Mutating a nanobody against a TonB C-terminal domain

The starting design is a 122-residue nanobody that lies across a helix and a neighbouring strand of its target, a bacterial TonB C-terminal domain-containing protein. All structures and binding outcomes here are computer predictions, not measurements. Residues are numbered sequentially along each chain, without an antibody numbering scheme.

Target sequence: MTHLEPAMLLHRVEPVYPPLMHQIHRAGRVELRAVISTDGTIQSLQIVGGDPGFYPSAIEAVQQWRYRPTILNGQPVEVETYITVIYQLQ

Starting nanobody: QVQLAESGGGLVQAGGSLRLSCAASGRTDDIFTMGWFRQAPGKERDFVAGIYWSGDPAYYADSVKGRFTITRDNYKNTLYLQMDSLKPEDTAVYYCKGFVYNPRSRRFEAVWGQGTLVTVSS

Folding the sequences together gives this model.
Amino acid sequence: MTHLEPAMLLHRVEPVYPPLMHQIHRAGRVELRAVISTDGTIQSLQIVGGDPGFYPSAIEAVQQWRYRPTILNGQPVEVETYITVIYQLQ
Amino acid sequence: QVQLAESGGGLVQAGGSLRLSCAASGRTDDIFTMGWFRQAPGKERDFVAGIYWSGDPAYYADSVKGRFTITRDNYKNTLYLQMDSLKPEDTAVYYCKGFVYNPRSRRFEAVWGQGTLVTVSS
């Protein structure tokens, strides 16, 4: 089975810490399964785990990300990858 | 299914203003966010501005903060991008994007309009 690693992340948007979660000092994470389109934009996201209080923030941020298009045999291809978004307090 | 249609592109001189519109139709209750991306000649499609479909908050790429304003008309299901203080580097095809929840697949999925060309002359 051949794995295709996603190309370099070119534009990363930092998620906004949900104000309620920040206020109550709650850290957490969100795990997403992403399909990266042939043009490097996010085609779809599926929540696969994490803390529900962070889900909207993670989806809002990650759907804005852009990767370099992945080329296989001279053709751009879709790539499936897993993304973990981590929310930490200082 | 959600469909998006952009309008309002055109030719404008540097320093000028333009307002883009994006009409959403279909199952618009499933929309999570709406926004604008742009693609300049020879470049990849980049984020410009977005908004939760419930209204607030809006969020912007650094390159357009203070110059562009994204708003929503709740009654018309229409997204707007007010572009002020335009620069030649803002020249691009502007695409409306929706990020829509599909309950059958349990995935959020991108939906795109066909694009509207904005040309900013010096």

The nanobody's CDR3 runs along the target strand, where its Phe108 and Ala110 make backbone hydrogen bonds with target Leu45 and Gln43. Its Phe99 sits between that strand and the helix, touching target Ile42, Ser44, Leu45, Ile59 and Gln63. Nanobody Phe32, Tyr52, Tyr59 and Lys97 cover the helix, while framework Glu44 and Asp46 form salt bridges with target Arg66. Each mutant is made from, and compared with, the baseline, meaning the best design so far.

The first mutant combines T33Q, Y59L and R106H, and it ranks worse. The nanobody adopts a different pose. Its Tyr59 in CDR2 lies against target Glu60 and Gln64 and hydrogen-bonds to Gln63, whereas the leucine, which has no hydroxyl, ends up at target Gly53. The new CDR1 glutamine meets target Pro19 and Leu20, and the CDR3 histidine finds no lasting partner. Losing the tyrosine may unsettle the pose, but the three mutations cannot be separated.

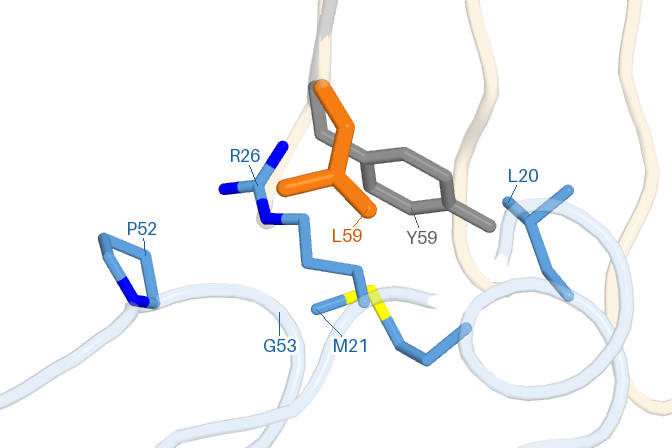
Y59L near target Leu20 and Gly53, with the old binder overlaid on the new pose, the old side chain in gray, the new one in orange and target residues in blue. These views use one predicted model apiece and draw its polar contacts as dashes; the text goes by what most predictions agree on, which may be fewer bonds.

Making T33I, F99N and F108I together is predicted to be very harmful. No reliable pose emerges, so only the old contacts can guide us. Nanobody Thr33 only grazes the target, but Phe99 and Phe108 both rest on target Ile59. A small polar asparagine and a branched isoleucine probably cover this hydrophobic patch poorly.

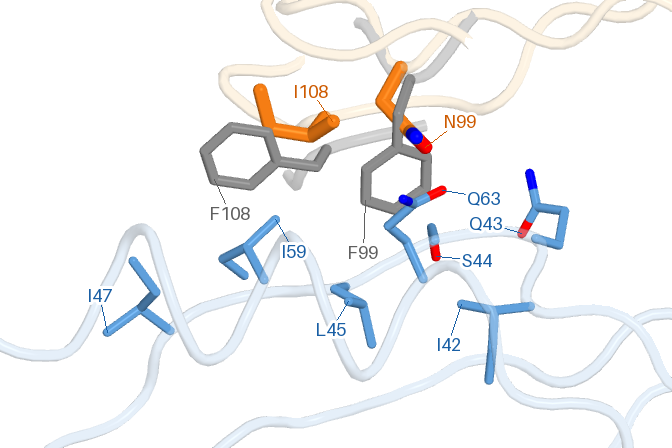
F108I and F99N beside target Leu45, Ile59 and Gln63, with the mutant overlaid on the earlier design's pose.

With Y52R alone, predicted binding is improved. The CDR2 tyrosine simply rests against target Glu60, while the arginine forms a salt bridge with it. Nanobody Thr33 and Tyr59 also gain hydrogen bonds to target Gln63 and Glu60, respectively. Giving an acidic helix residue a positive partner is the likely benefit. This mutant becomes the baseline.

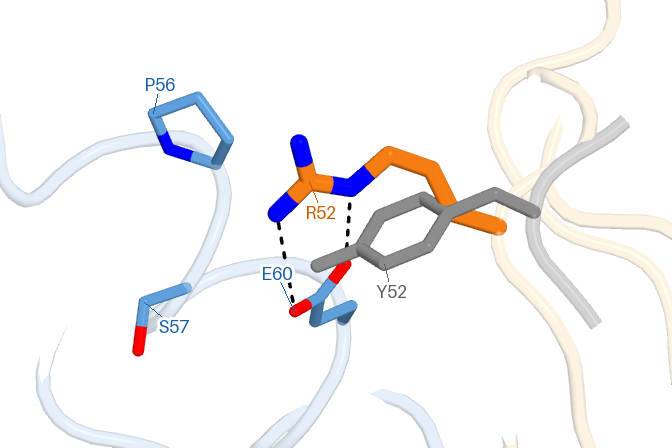
Y52R with target Pro56, Ser57 and Glu60.

F99I underperforms in silico. Where the phenylalanine spans the target's strand and helix, the isoleucine touches only target Gln63. Nanobody Phe108 gains contact with target Ile47, but Thr33 loses its hydrogen bond. Hydrophobicity alone seems insufficient here, and the shorter, branched side chain may fail to reach target Leu45.

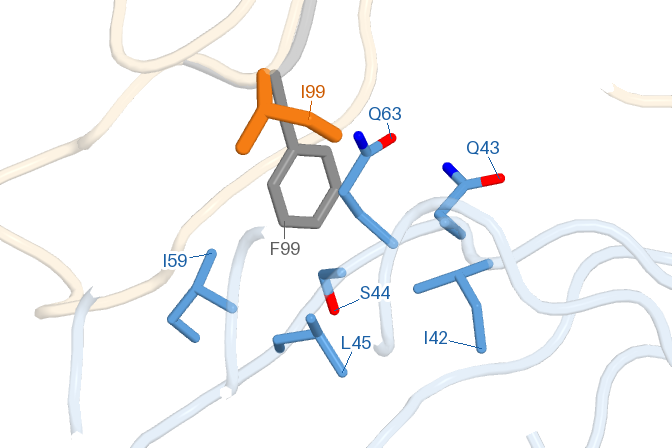
F99I among target Ile42, Leu45, Ile59 and Gln63.

The CDR3 pair R107P and A110G is expected to hurt badly. Nanobody Arg107 lies over target Ser44 and Gln46, though near the like charge of target Arg33. Proline removes that charge but only brushes target Leu45. Glycine keeps the backbone bond to target Gln43 while losing alanine's side-chain contact. Proline has no backbone NH and glycine is very flexible, so either could weaken the strand pairing.

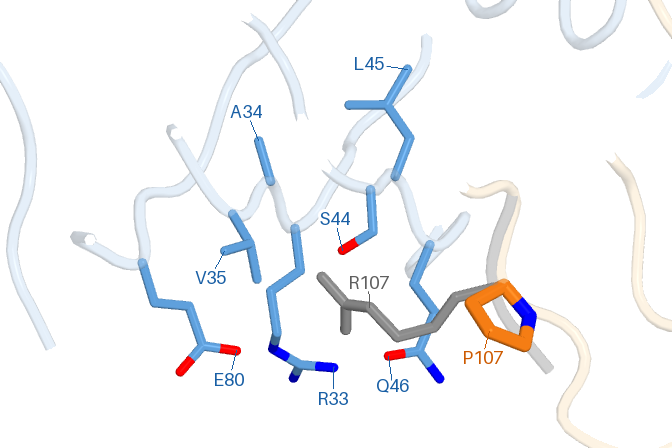
R107P near target Arg33, Ser44, Leu45 and Gln46.

On its own, R52L ranks far worse. The leucine still touches target Glu60 but cannot form a salt bridge. Together with the earlier tyrosine comparison, this suggests that the position needs charge complementarity, and that merely covering the glutamate is a poor substitute.

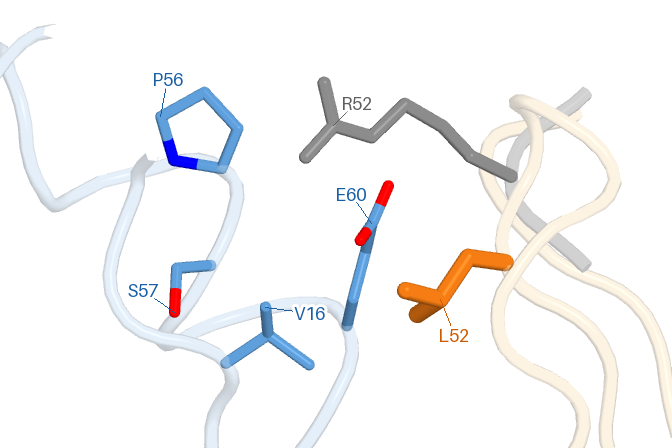
R52L facing target Pro56, Ser57 and Glu60.

For R52Y, R107H and A110Q together, predicted binding is sharply reduced. The nanobody cannot be placed with confidence. Returning to tyrosine gives up the charge that pairs with target Glu60, but the starting design has a pose with that same tyrosine. The two CDR3 mutations, which alter side chains lying on the target strand, therefore probably contribute.

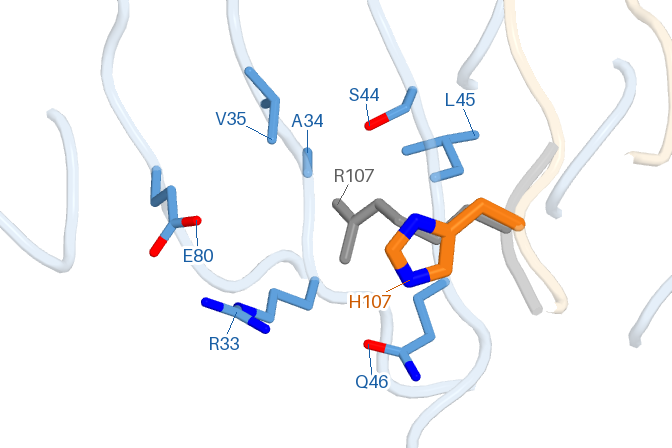
R107H with target Arg33, Ser44 and Gln46.

The combination of M34V, R106N and E109D outperforms the baseline in silico. Nanobody Arg106 only skims target Gln46, whereas Asn106 makes a backbone hydrogen bond with target Ile47. Nanobody Ser105 adds a backbone hydrogen bond to target Gln46, and Tyr59 switches its hydrogen bond from target Glu60 to Gln63. Position 34 in CDR1 has no stable target contact before or after, and position 109 stays marginal. Longer pairing along the strand is a plausible explanation, though no mutation is tested alone. All three enter the baseline.

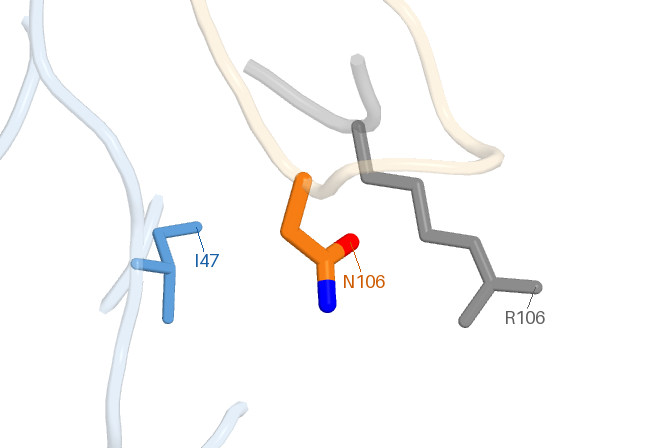
R106N beside target Ile47, with the old binder overlaid on the new pose.

Pairing F99S with R107H is predicted to be strongly harmful. Serine hydrogen-bonds to target Gln63, and histidine to target Ser44 and Gln46. However, the serine leaves target Ile42, Leu45 and Ile59, and nanobody Tyr59 and Lys97 lose hydrogen bonds to target Gln63. The new polar contacts apparently do not make up for the lost hydrophobic cover.

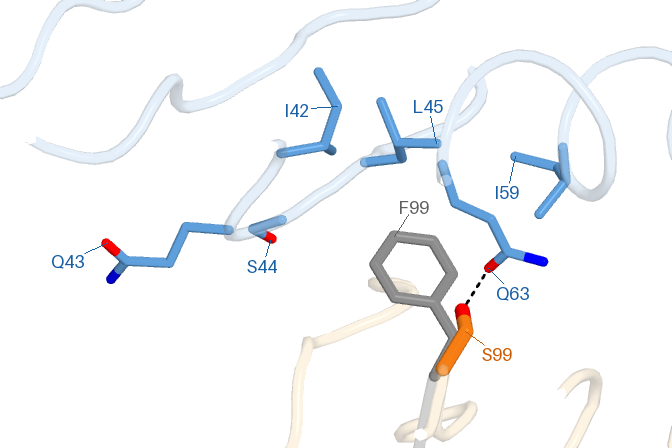
F99S among target Ile42, Leu45, Ile59 and Gln63.

D29E leaves predicted binding essentially unchanged. Neither acid at this CDR1 position makes lasting contact with the target, so an extra methylene has little to affect. A salt bridge between nanobody Arg45 and target Asp39 disappears without evident cost. The baseline keeps its aspartate.

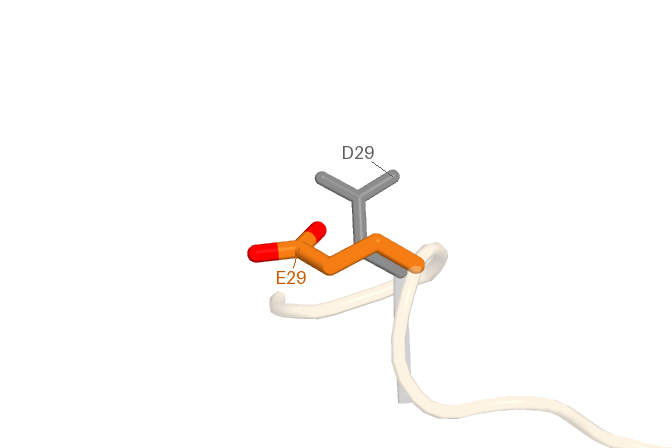
D29E, with no target residue close enough to be drawn.

The mutant carrying F32W and Y59H ranks much worse. In CDR1, tryptophan touches the same target residues as phenylalanine: Pro56, Ile59 and Glu60. The shorter histidine scarcely reaches target Glu60 and Gln64 and lacks the tyrosine's hydrogen bond to Gln63, to which nanobody Lys97 also loses a bond. The contacts point toward Y59H, although the tryptophan's bulk could matter too.

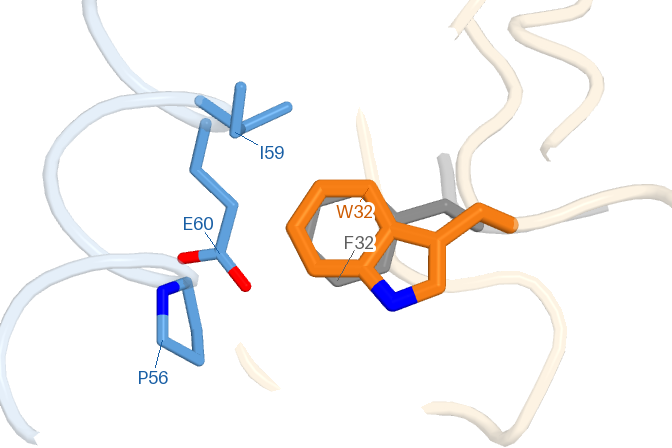
F32W against target Pro56, Ile59 and Glu60.

Introducing D109L and A110L is expected to hurt greatly. Nanobody Leu109 gains contact with target Ser44, and Leu110 keeps alanine's contacts with target Gln43. The losses lie in the framework, where Arg45 and Asp46 give up salt bridges with target Asp39 and Arg66, and Phe47 leaves target Gln64. Perhaps the bulkier side chains shift the nanobody enough to loosen that edge.

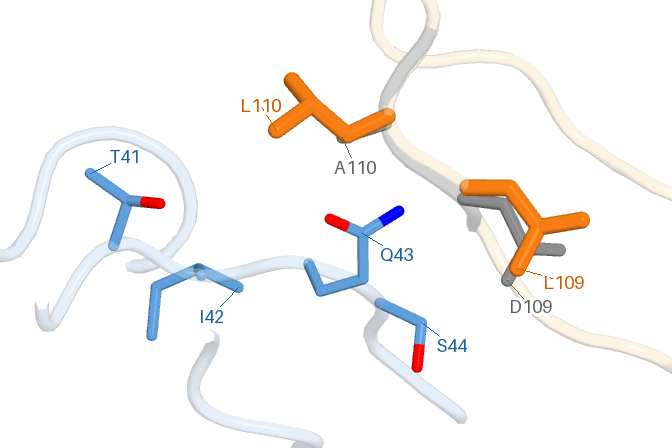
A110L and D109L along target Thr41, Ile42, Gln43 and Ser44.

Y59F with F108L underperforms by a wide margin in silico. Phe59 stays on the target helix but has no hydroxyl to bond with target Gln63. Nanobody Leu108 keeps the backbone bond to target Leu45 and adds one to Ser44, yet touches target Ile59 without reaching Ile47. Several surrounding contacts rearrange. Either the missing hydroxyl or the missing aromatic ring could be responsible.

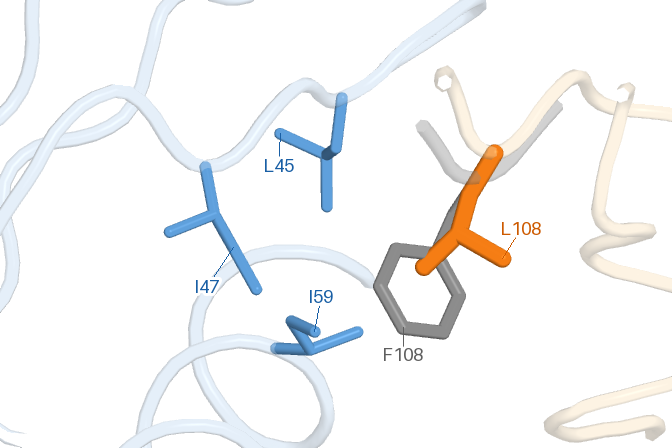
F108L beside target Leu45, Ile47 and Ile59.

With S105L and R107Y in CDR3, predicted binding is reduced. Leucine preserves serine's backbone bond to target Gln46, and tyrosine covers target Ser44 as well as the Gln46 that arginine touches. These contacts do not explain the decline.

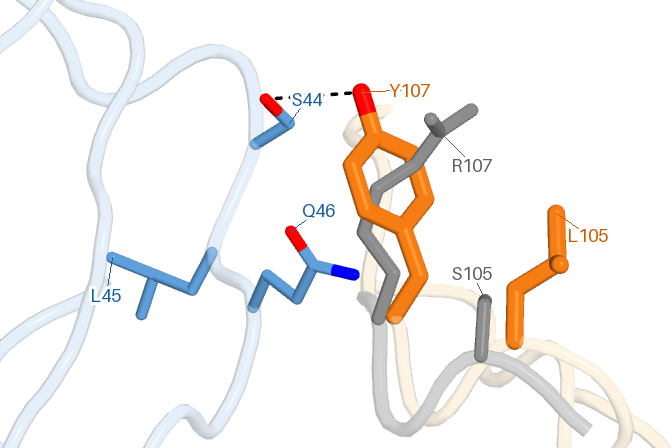
R107Y and S105L along target Ser44, Leu45 and Gln46.

Combining R52L with F108Y is predicted to be severely harmful. The complex has no dependable pose. The leucine removes the charge facing target Glu60, a change that is very costly by itself. The tyrosine would bring a hydroxyl toward hydrophobic target Ile47 and Ile59, but its own effect is unknown.

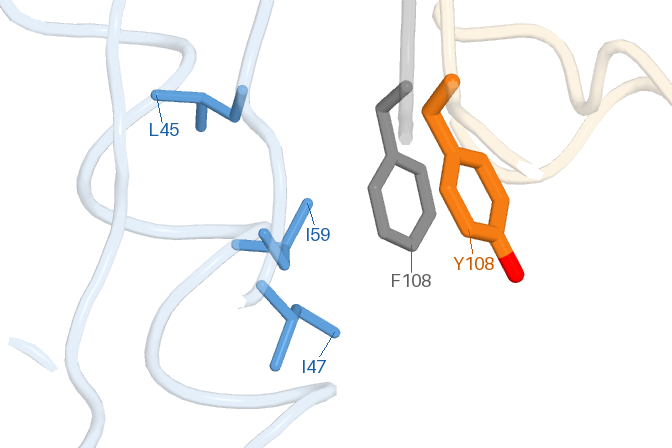
F108Y near target Leu45, Ile47 and Ile59, with the mutant overlaid on the earlier design's pose.

A58P together with F99M ranks better. Position 58 in CDR2 has no persistent target contact as alanine or proline, though proline may stiffen the loop, and nanobody Arg52 now also touches target Pro56. Methionine covers less of the target than phenylalanine, keeping Leu45 and Gln63, so the contacts do not readily explain the gain. Unlike isoleucine or serine, it does still reach target Leu45. Neither mutation can be credited alone, and both are carried forward.

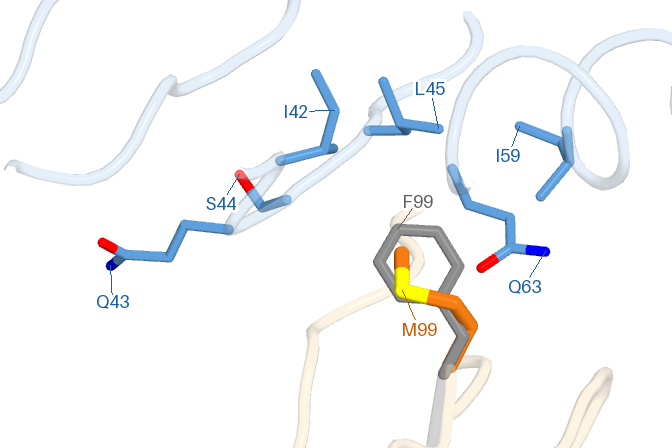
F99M among target Ile42, Leu45, Ile59 and Gln63.

This mutant is the best design overall. It carries M34V, Y52R, A58P, F99M, R106N and E109D, ranks far better than the start, and has a confidently predicted interface.

Final nanobody: QVQLAESGGGLVQAGGSLRLSCAASGRTDDIFTVGWFRQAPGKERDFVAGIRWSGDPPYYADSVKGRFTITRDNYKNTLYLQMDSLKPEDTAVYYCKGMVYNPRSNRFDAVWGQGTLVTVSS

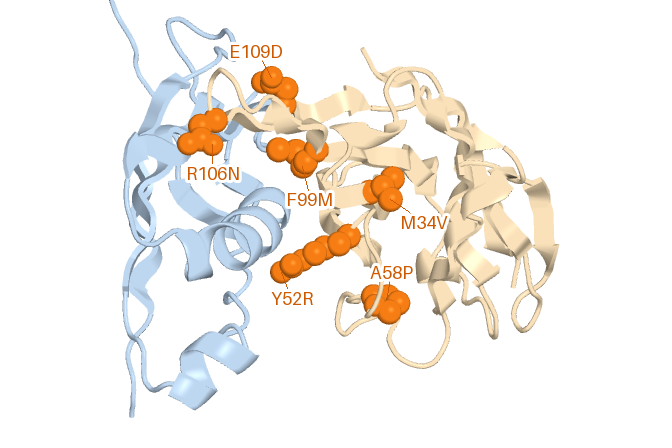
The whole final complex, with the target in pale blue, the nanobody in pale orange and side chains that differ from the start as orange spheres.

On the target's helix, the predictions most clearly favor a positive side chain opposite Glu60, supplied by nanobody Arg52. The best design also keeps nanobody Phe32 on target Pro56 and Ile59, and Tyr59, whose ring and hydroxyl suit target Glu60, Gln63 and Gln64. Between helix and strand, the predictions favor a hydrophobic side chain at nanobody position 99 that reaches target Leu45, either methionine or phenylalanine, with Phe108 covering target Ile47 and Ile59.

Along the strand, they favor backbone pairing from nanobody Asn106, Phe108 and Ala110 to target Ile47, Leu45 and Gln43, with Arg107 retained and the acidic framework residues facing target Arg66. The clearest things to avoid are losing the charge at nanobody position 52 and shortening position 99. Replacing nanobody Tyr59, Arg107, Phe108 or Ala110 is also disfavored, though that evidence comes only from combined mutations.